Interviewer: How does an antibody grip a mostly helical site where exposed hydrophobic side chains lie among many charged ones? The target is an ANTAR domain-containing protein from Blastococcus, and the binder is an Fv.

Target: MVDPTGASEDEVAQLRRELGMVTRQAAHLERALASNRRIGVAVGIVMERHKVTADDAFGVLVKLSMERNEKLRDVAERIVGTGELPRPG

Starting design: VH: QVQLVQSGGGLVQPGGSLRVSCAASGFTFTDNFMDWVRQAPGKGFEWVGRSKAKLLDYTTEYAASVRGRFTISRHTSEDLLYLELNTVKTEDTAVYFCARLEVLLTPKDGTTFGLDIWGQGTMVTVSS VL: DIQMTQSPSSVSASVGDRVIITCRASQGISDSLAWYQQKPGRAPRLLIYDADILQSGVPSRFSGRGSGTEFTLTINSLQPEDFATYYCQQSRSLPYTFGGGTKVEIK

Predicted structure:
């Protein structure tokens, strides 16, 4: 016999947990998309400043990331925010 | 497969020298930063230093505790990483691990860093 | 240098238990936090990087959370192979620094 009250309460609780998980995953993905756009803008800045291809510009960003022990997102945000390339470390 | 195999080590007197070696296989050795990390008996880990990749001319960095006494170098044609321990002290007694620093792509950060492959460790004992 | 403090220093647990290990940084490290598993006489194994991303080949019962200065590693439904010592490590700045470790022991 199904307990209509207990099954209903358990079902609602499970759905709320699942909704919380999906909501957190969606927020994570939205932040990742925003970060990827900013990295793309930073690539464009490097391409123009150094007159190189997008692949070469991405390589410059990765090199800066490695030299400075910084995440690529953080390097990109600084470049986008200042319009300048950080000095190699 | 991808692996790091270490050799060298052993017993050395204070003030002496020895070399630990780390052989890489299964990946492009020159593309990766390579780190040395040590673990004293019964204790946690201490980062020792780094050899950067070919892109950065294999330049090196050291923890303050070993700077000026230890040297990290590579034999790039043989995929070998070296740690030379000079002027050793008893507090240098530890298991020394080489580890590959991998640049890991992530959706939220673009890239991040992780020590994803480790050698088996080499015991260095500094004792008179 | 950024100090990493782990708690507890040890946990006695049974197979099937949920284990939570905490790591605190002395200053903000954003998400630049990794978790490692080490069994006696062995090299560490990377479990989680960037605070919450599971390394390839690591079972999904492992999960990480946190940002800034406080981080947790959770092992849901502990398995016999999970008895080991766990370390957090920050990669925000050099020198990389590790927590003191948490030994997970069979009860």
């Amino acid at each position: 016999m199904v307990d209509p009250t207990g099954a209903s309460e358990d079902e609602v609780a499970q759905l709320r947990r699942e909704l919380g998980m999906v909501t957190r995953q969606a927020a994570h993905l939205e932040r990742a998309l925003a970060s990827n756009r900013r990295i793309g803008v930073a690539v464009g800045i490097v391409m123009e400043r150094h007159k190189v291809t997008a692949d070469d510009a991405f390589g410059v960003l990765v090199k800066l990331s490695m030299e400075r022990n910084e995440k690529l997102r953080d390097v990109a945000e600084r470049i986008v925010g200042t319009g300048e390339l950080p000095r190699p470390g | 497969q991808v692996q790091l195999v270490q050799s060298g080590g052993g017993l050395v007197q204070p003030g002496g020298s020895l070399r630990v070696s780390c052989a890489a296989s299964g990946f492009t050795f020159t593309d990766n930063f390579m780190d040395w990390v040590r673990q004293a008996p019964g204790k946690g880990f201490e980062w020792v230093g780094r050899s950067k990749a070919k892109l950065l001319d294999y330049t090196t960095e050291y923890a303050a505790s070993v700077r000026g006494r230890f040297t990290i170098s590579r034999h790039t044609s043989e995929d070998l990483l070296y740690l030379e321990l000079n002027t050793v002290k008893t507090e240098d007694t530890a298991v020394y691990f080489c580890a590959r620093l991998e640049v890991l792509l992530t959706p939220k950060d673009g890239t991040t860093f992780g020590l994803d492959i480790w050698g088996q460790g080499t015991m260095v004992t500094v004792s008179s | 240098d950024i100090q990493m403090t782990q708690s507890p220093s040890s946990v006695s647990a049974s197979v099937g238990d949920r284990v939570i290990i905490t790591c605190r940084a002395s200053q903000g490290i954003s998400d630049s936090l990794a978790w490692y598993q080490q069994k006696p006489g062995r090299a560490p194994r990377l479990l989680i990087y960037d605070a919450d991303i599971l390394q390839s080949g690591v079972p999904s019962r492992f999960s990480g959370r946190g940002s800034g200065t406080e981080f947790t590693l959770t092992i849901n439904s502990l398995q016999p192979e999970d008895f080991a010592t766990y370390y957090c490590q920050q990669s925000r700045s050099l020198p990389y620094t590790f927590g003191g470790g948490t030994k997970v022991e069979i009860k």

Designer: It has to cover the greasy surface while finding partners for the polar groups it buries. All structures and binding effects here are predictions from computer-built interfaces, not measurements. H: and L: mark the binder's heavy and light chains, target residues have no prefix, and numbering is sequential along each chain.

Interviewer: Call the best design so far the parent. What do H:D109T and L:L94N do to it?

Designer: Predicted affinity falls. CDR-H3 loses a charge and CDR-L3 a hydrophobic side chain, but neither parent nor variant docks reliably, so contacts cannot explain why.

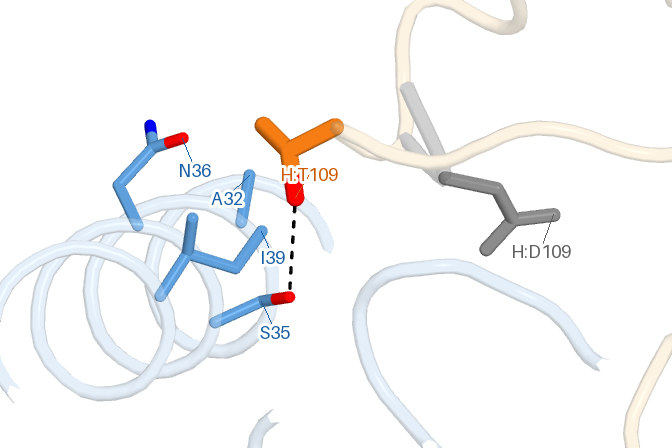
H:D109T overlaid near A32, S35, N36 and I39, with the old side chain gray, the new orange and target residues blue. Throughout, dashed lines are the polar contacts of just the one model drawn; the text counts only contacts that most of the models share.

Interviewer: And H:R50T with H:K108D?

Designer: The pair is predicted to be harmful. It removes positive charges from CDR-H2 and CDR-H3 and adds a negative one, with the placement still uncertain.

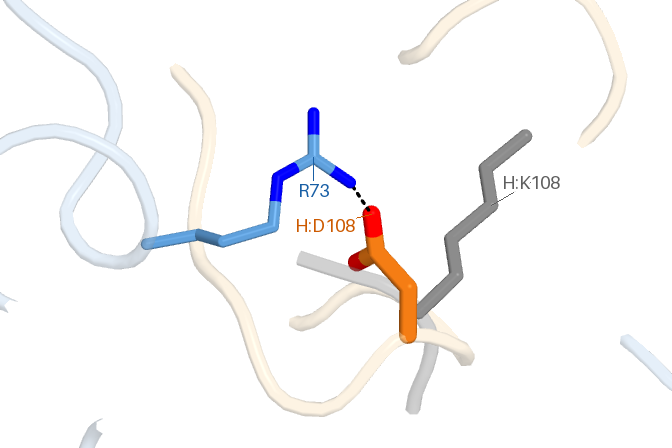
Overlay of H:K108D near R73.

Interviewer: What about H:F33N with H:D109S?

Designer: They are predicted to be tolerated, without gain, so the parent stays. A CDR-H1 ring becomes a small amide and the CDR-H3 acid a hydroxyl, but no dependable pose emerges.

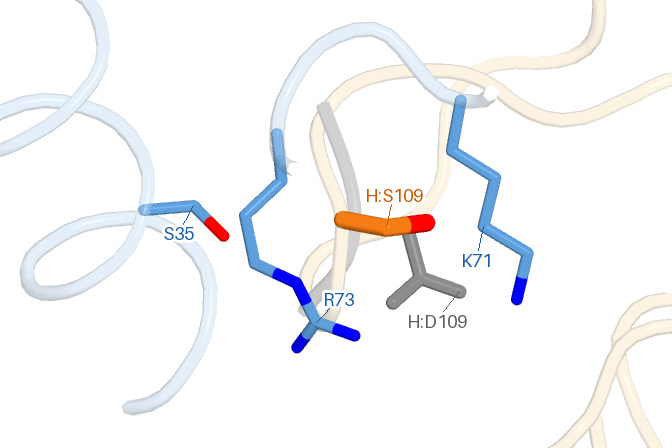
Overlay of H:D109S near S35, K71 and R73.

Interviewer: H:D109N alone?

Designer: Predicted affinity is lower. Asparagine keeps roughly the shape of aspartate, so the charge may matter in this parent, though there are no trustworthy contacts to check.

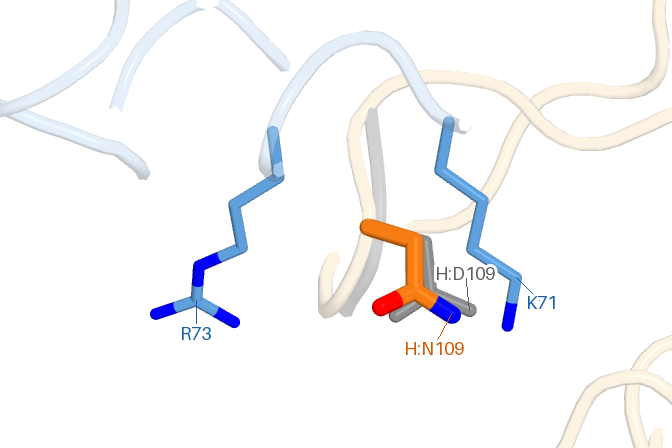
Overlay of H:D109N beside K71 and R73.

Interviewer: How does L:Y96D fare?

Designer: It is predicted to be damaging. A large CDR-L3 aromatic becomes a short acid, which is generally costlier to bury, but its surroundings are unresolved.

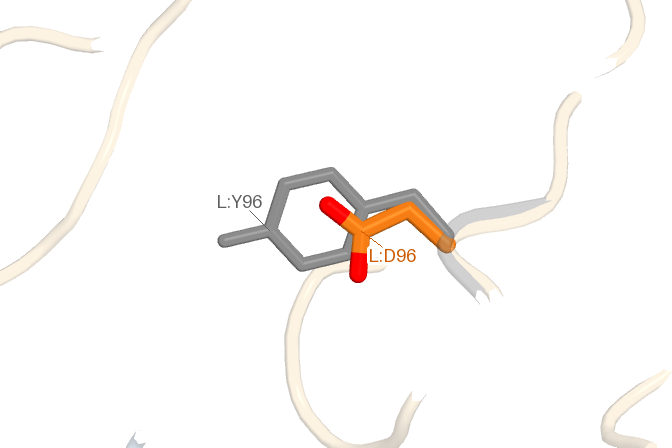
Overlay of L:Y96D, with no target residue close enough to draw.

Interviewer: L:D31E with L:S32N?

Designer: Predicted affinity falls. Both CDR-L1 replacements add length while preserving charge, and the uncertain docking offers no reason for the loss.

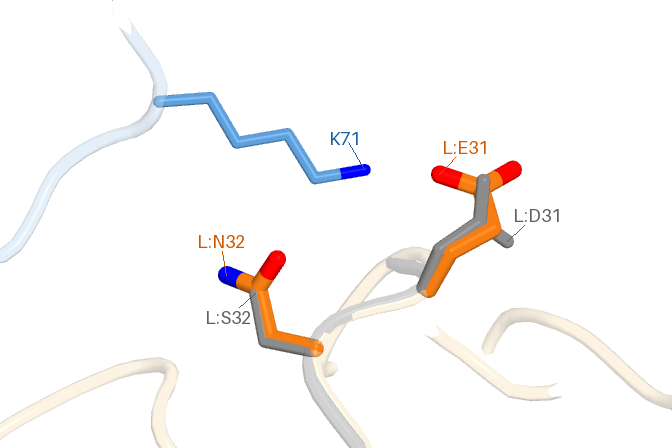
Overlay of L:D31E and L:S32N near K71.

Interviewer: What does H:F113P do?

Designer: This replacement is predicted to be harmful. Proline removes an aromatic ring and restricts the CDR-H3 backbone; without a settled pose, either could be responsible.

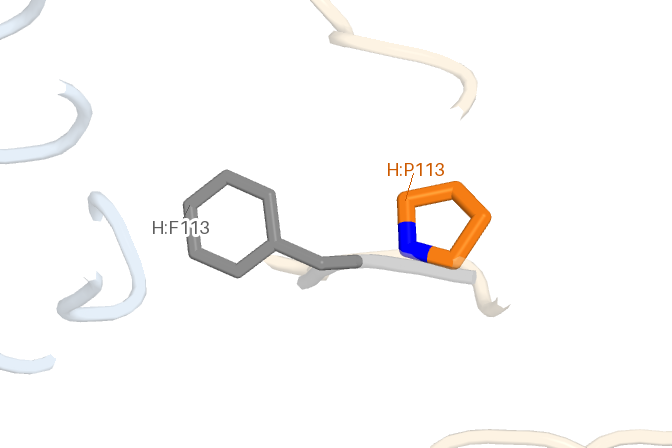
Overlay of H:F113P, with no target residue within drawing range.

Interviewer: And H:D109E with L:S91L?

Designer: The variant has lower predicted affinity. The CDR-H3 acid lengthens and a small CDR-L3 hydroxyl gives way to hydrophobic bulk, again with no reliable contacts.

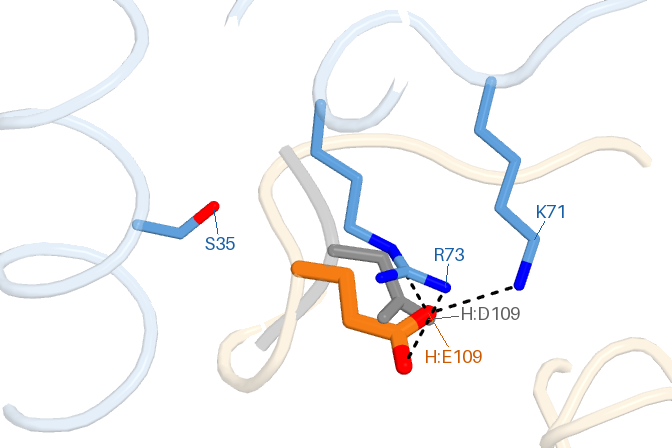
Overlay of H:D109E near S35, K71 and R73.

Interviewer: H:F33Y with L:D31F?

Designer: Together they are predicted to be damaging. CDR-H1 gains a hydroxyl and CDR-L1 trades an acid for a ring, but where they meet the target is unclear.

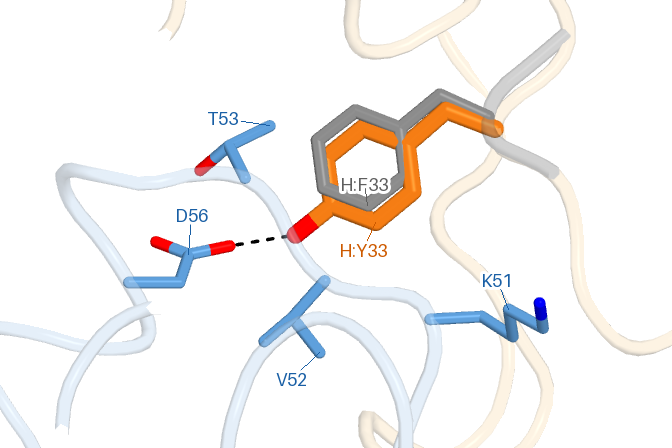
Overlay of H:F33Y near K51, V52, T53 and D56.

Interviewer: What about H:F33N with H:K108M?

Designer: Predicted affinity rises, and this becomes the parent. A credible pose now appears: H:M108 lies against H28 and A32, with a backbone hydrogen bond to S35, while H:N33 only grazes M66. Uncharged methionine plausibly suits that helical patch better than lysine, although neither replacement is isolated here.

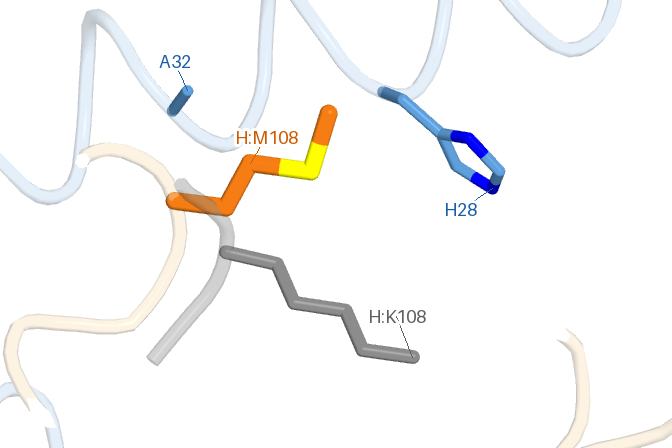
H:K108M beside H28 and A32.

Interviewer: And H:L101I?

Designer: It is predicted to be harmless but no better, so it is not kept. The CDR-H3 leucine brushes N69, whereas isoleucine makes no lasting contact. Elsewhere, H:F113 gains packing against K71, perhaps offsetting the lost salt bridges from H:D109 to R73 and L:D31 to R31.

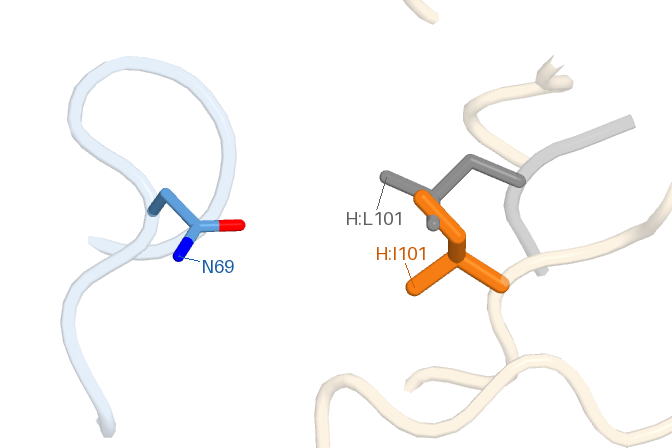
H:L101I near N69.

Interviewer: What happens with H:N33F and L:S91L?

Designer: The modelled interface deteriorates. In the parent, H:N33 skims M66 and L:S91 has a backbone hydrogen bond to N69; the variant no longer docks reliably. Two larger side chains may crowd this region, but their shares of the loss are unknown.

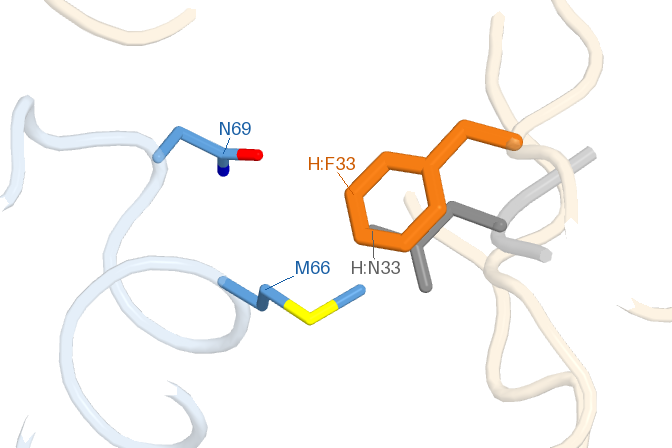
H:N33F near M66 and N69.

Interviewer: H:T111M with L:Y96H?

Designer: Predicted affinity falls sharply, and the pose becomes uncertain. H:T111 in CDR-H3 hydrogen-bonds to S65 and the L72 backbone while resting against L72, and L:Y96 both covers and hydrogen-bonds to N69. Methionine lacks the hydroxyl and histidine has less reach than tyrosine, so either could disrupt closely fitted polar contacts.

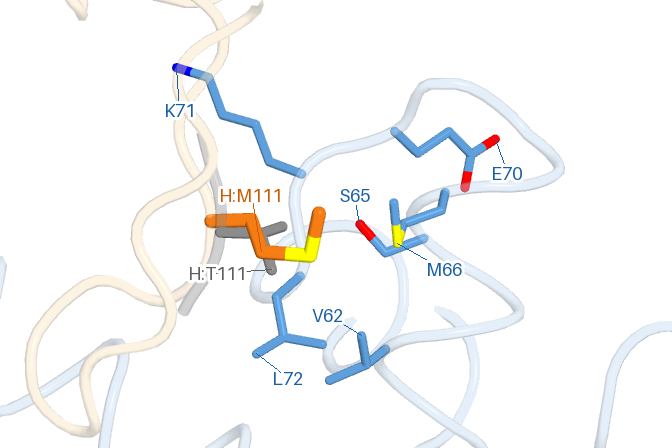
H:T111M among V62, S65, M66, E70, K71 and L72.

Interviewer: How about H:M108R with H:D109N?

Designer: The pair is predicted to be advantageous, and both enter the parent. H:R108 keeps the backbone bond to S35 and leans on R31 instead of H28 and A32, despite their like charges. H:N109 gives up aspartate's salt bridges to K71 and R73 and its backbone bond to L72, retaining the K71 packing and the backbone bond to R73.

Elsewhere, L:S32 gains a hydrogen bond to K71, while H:T111 loses its bond to S65 and L:D31 its bridge to R31. These contacts do not readily explain the gain. Since H:D109N alone is predicted to harm the starting design, either its effect depends on context or the arginine outweighs it.

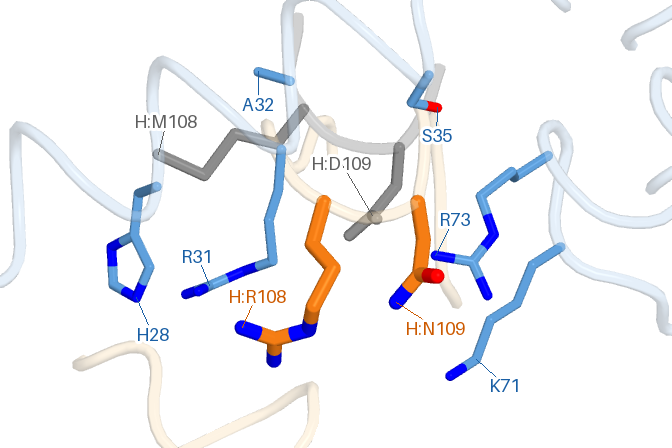
H:M108R and H:D109N with H28, R31, A32, S35, K71 and R73.

Interviewer: And L:S32D with L:R92E?

Designer: Predicted affinity is much lower, with no dependable docking. The parent's L:S32 hydrogen-bonds to K71, and L:R92 in CDR-L3 forms a salt bridge with D74. Reversing that charge probably sets acid against acid, though the new aspartate may also contribute.

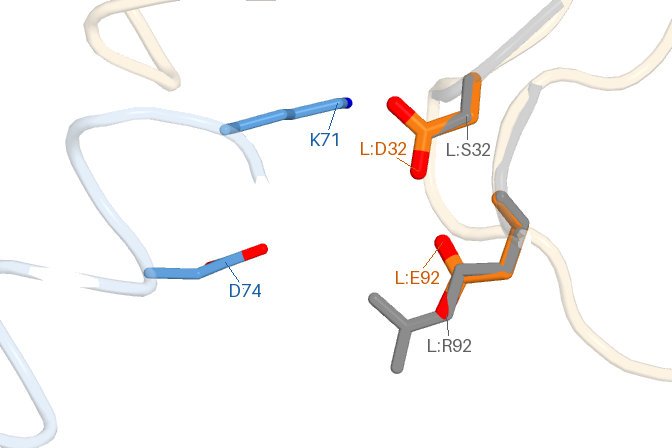
L:S32D and L:R92E laid onto the parent's pose near K71 and D74.

Interviewer: What does H:R108K do?

Designer: The modelled interface deteriorates. Arginine packs against R31 and has the backbone bond to S35, whereas lysine makes only glancing contact with S35 and R73. Positive charge alone seems insufficient; what methionine and arginine share is contact along that helix.

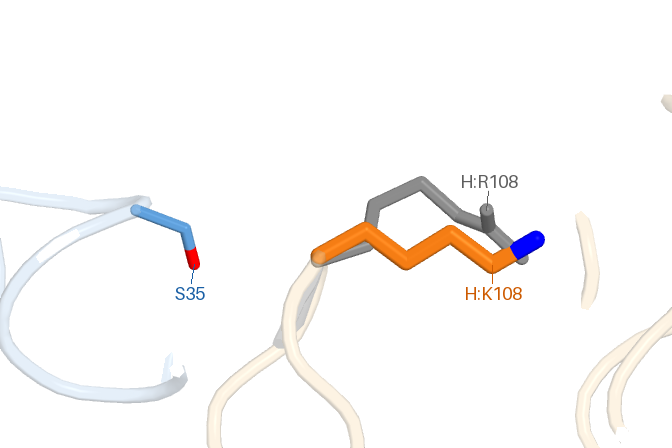
Overlay of H:R108K near S35.

Interviewer: And H:G114I?

Designer: Predicted affinity rises greatly, making this the parent. Neither glycine nor isoleucine holds a steady contact with the target, but other CDR-H3 residues gain some: H:L105 meets F58, H:N109 makes a backbone bond to L72, and H:T111 recovers its bond to S65. Glycine is very flexible and branched isoleucine much less so, which suggests that the replacement holds the loop in a better-fitting shape.

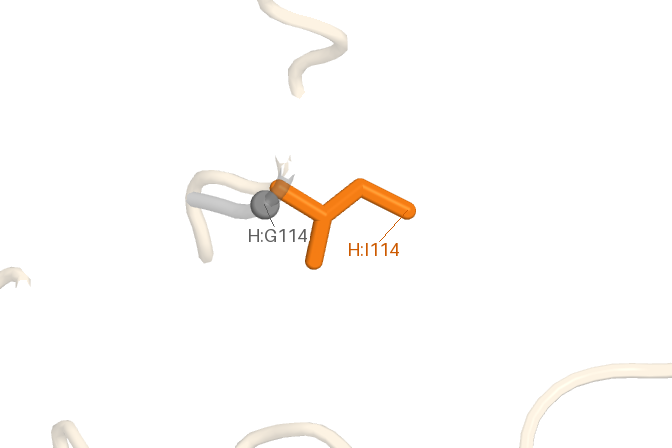
H:G114I, with no target residue near enough to show.

Interviewer: What about H:L55F?

Designer: Predicted affinity is about unchanged, and the parent stays. In CDR-H2, leucine rests on K63, while the ring reaches both K63 and M66. H:T111 also gains packing against V62, but H:L56 loses its hold on K63 and M66, so the ring appears mainly to take over its neighbor's job.

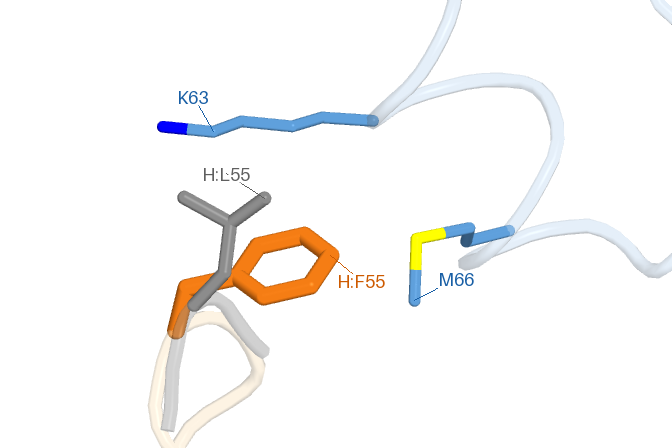
H:L55F beside K63 and M66.

Interviewer: Which design comes out best overall?

Designer: The one carrying H:F33N, H:K108R, H:D109N and H:G114I relative to the start. Its predicted affinity is far higher, with moderate confidence in the modelled interface.

Its sequence: VH: QVQLVQSGGGLVQPGGSLRVSCAASGFTFTDNNMDWVRQAPGKGFEWVGRSKAKLLDYTTEYAASVRGRFTISRHTSEDLLYLELNTVKTEDTAVYFCARLEVLLTPRNGTTFILDIWGQGTMVTVSS VL: DIQMTQSPSSVSASVGDRVIITCRASQGISDSLAWYQQKPGRAPRLLIYDADILQSGVPSRFSGRGSGTEFTLTINSLQPEDFATYYCQQSRSLPYTFGGGTKVEIK

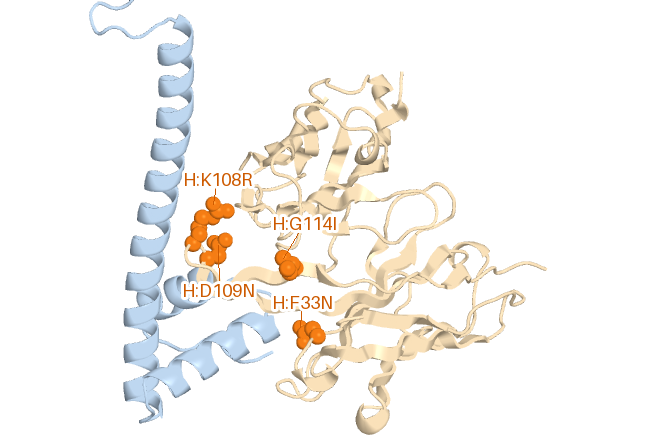
The whole final complex, with the target pale blue, the binder pale orange and side chains differing from the start as orange spheres.

Interviewer: So what does this target want from a binder?

Designer: The predictions favor a CDR-H3 that fits closely along the target. That means a small hydroxyl at H:111 for S65 and L72, backbone pairing from H:109 to L72 and R73, and arginine over lysine at H:108. Isoleucine is favored over glycine at H:114, apparently for loop shape. Asparagine at H:33 and H:109 belongs to the best design, but neither shows a benefit on its own.

Hydrophobic side chains at H:55, H:56, H:103, H:105 and H:113 cover the surface around F58, K63 and M66, and a ring at H:55 adds no clear benefit. Polar partners do the rest: H:R50, L:S91 and L:Y96 hydrogen-bond to N69, the acids L:D31 and L:D50 join L:S32 around K71, and L:R92 pairs with D74.

The predictions disfavor proline at H:113 and aspartate at L:96, at least in the starting design. On the less certain evidence of paired replacements, they also argue against bulk at L:91, losing the H:111 hydroxyl, and placing an acid opposite D74.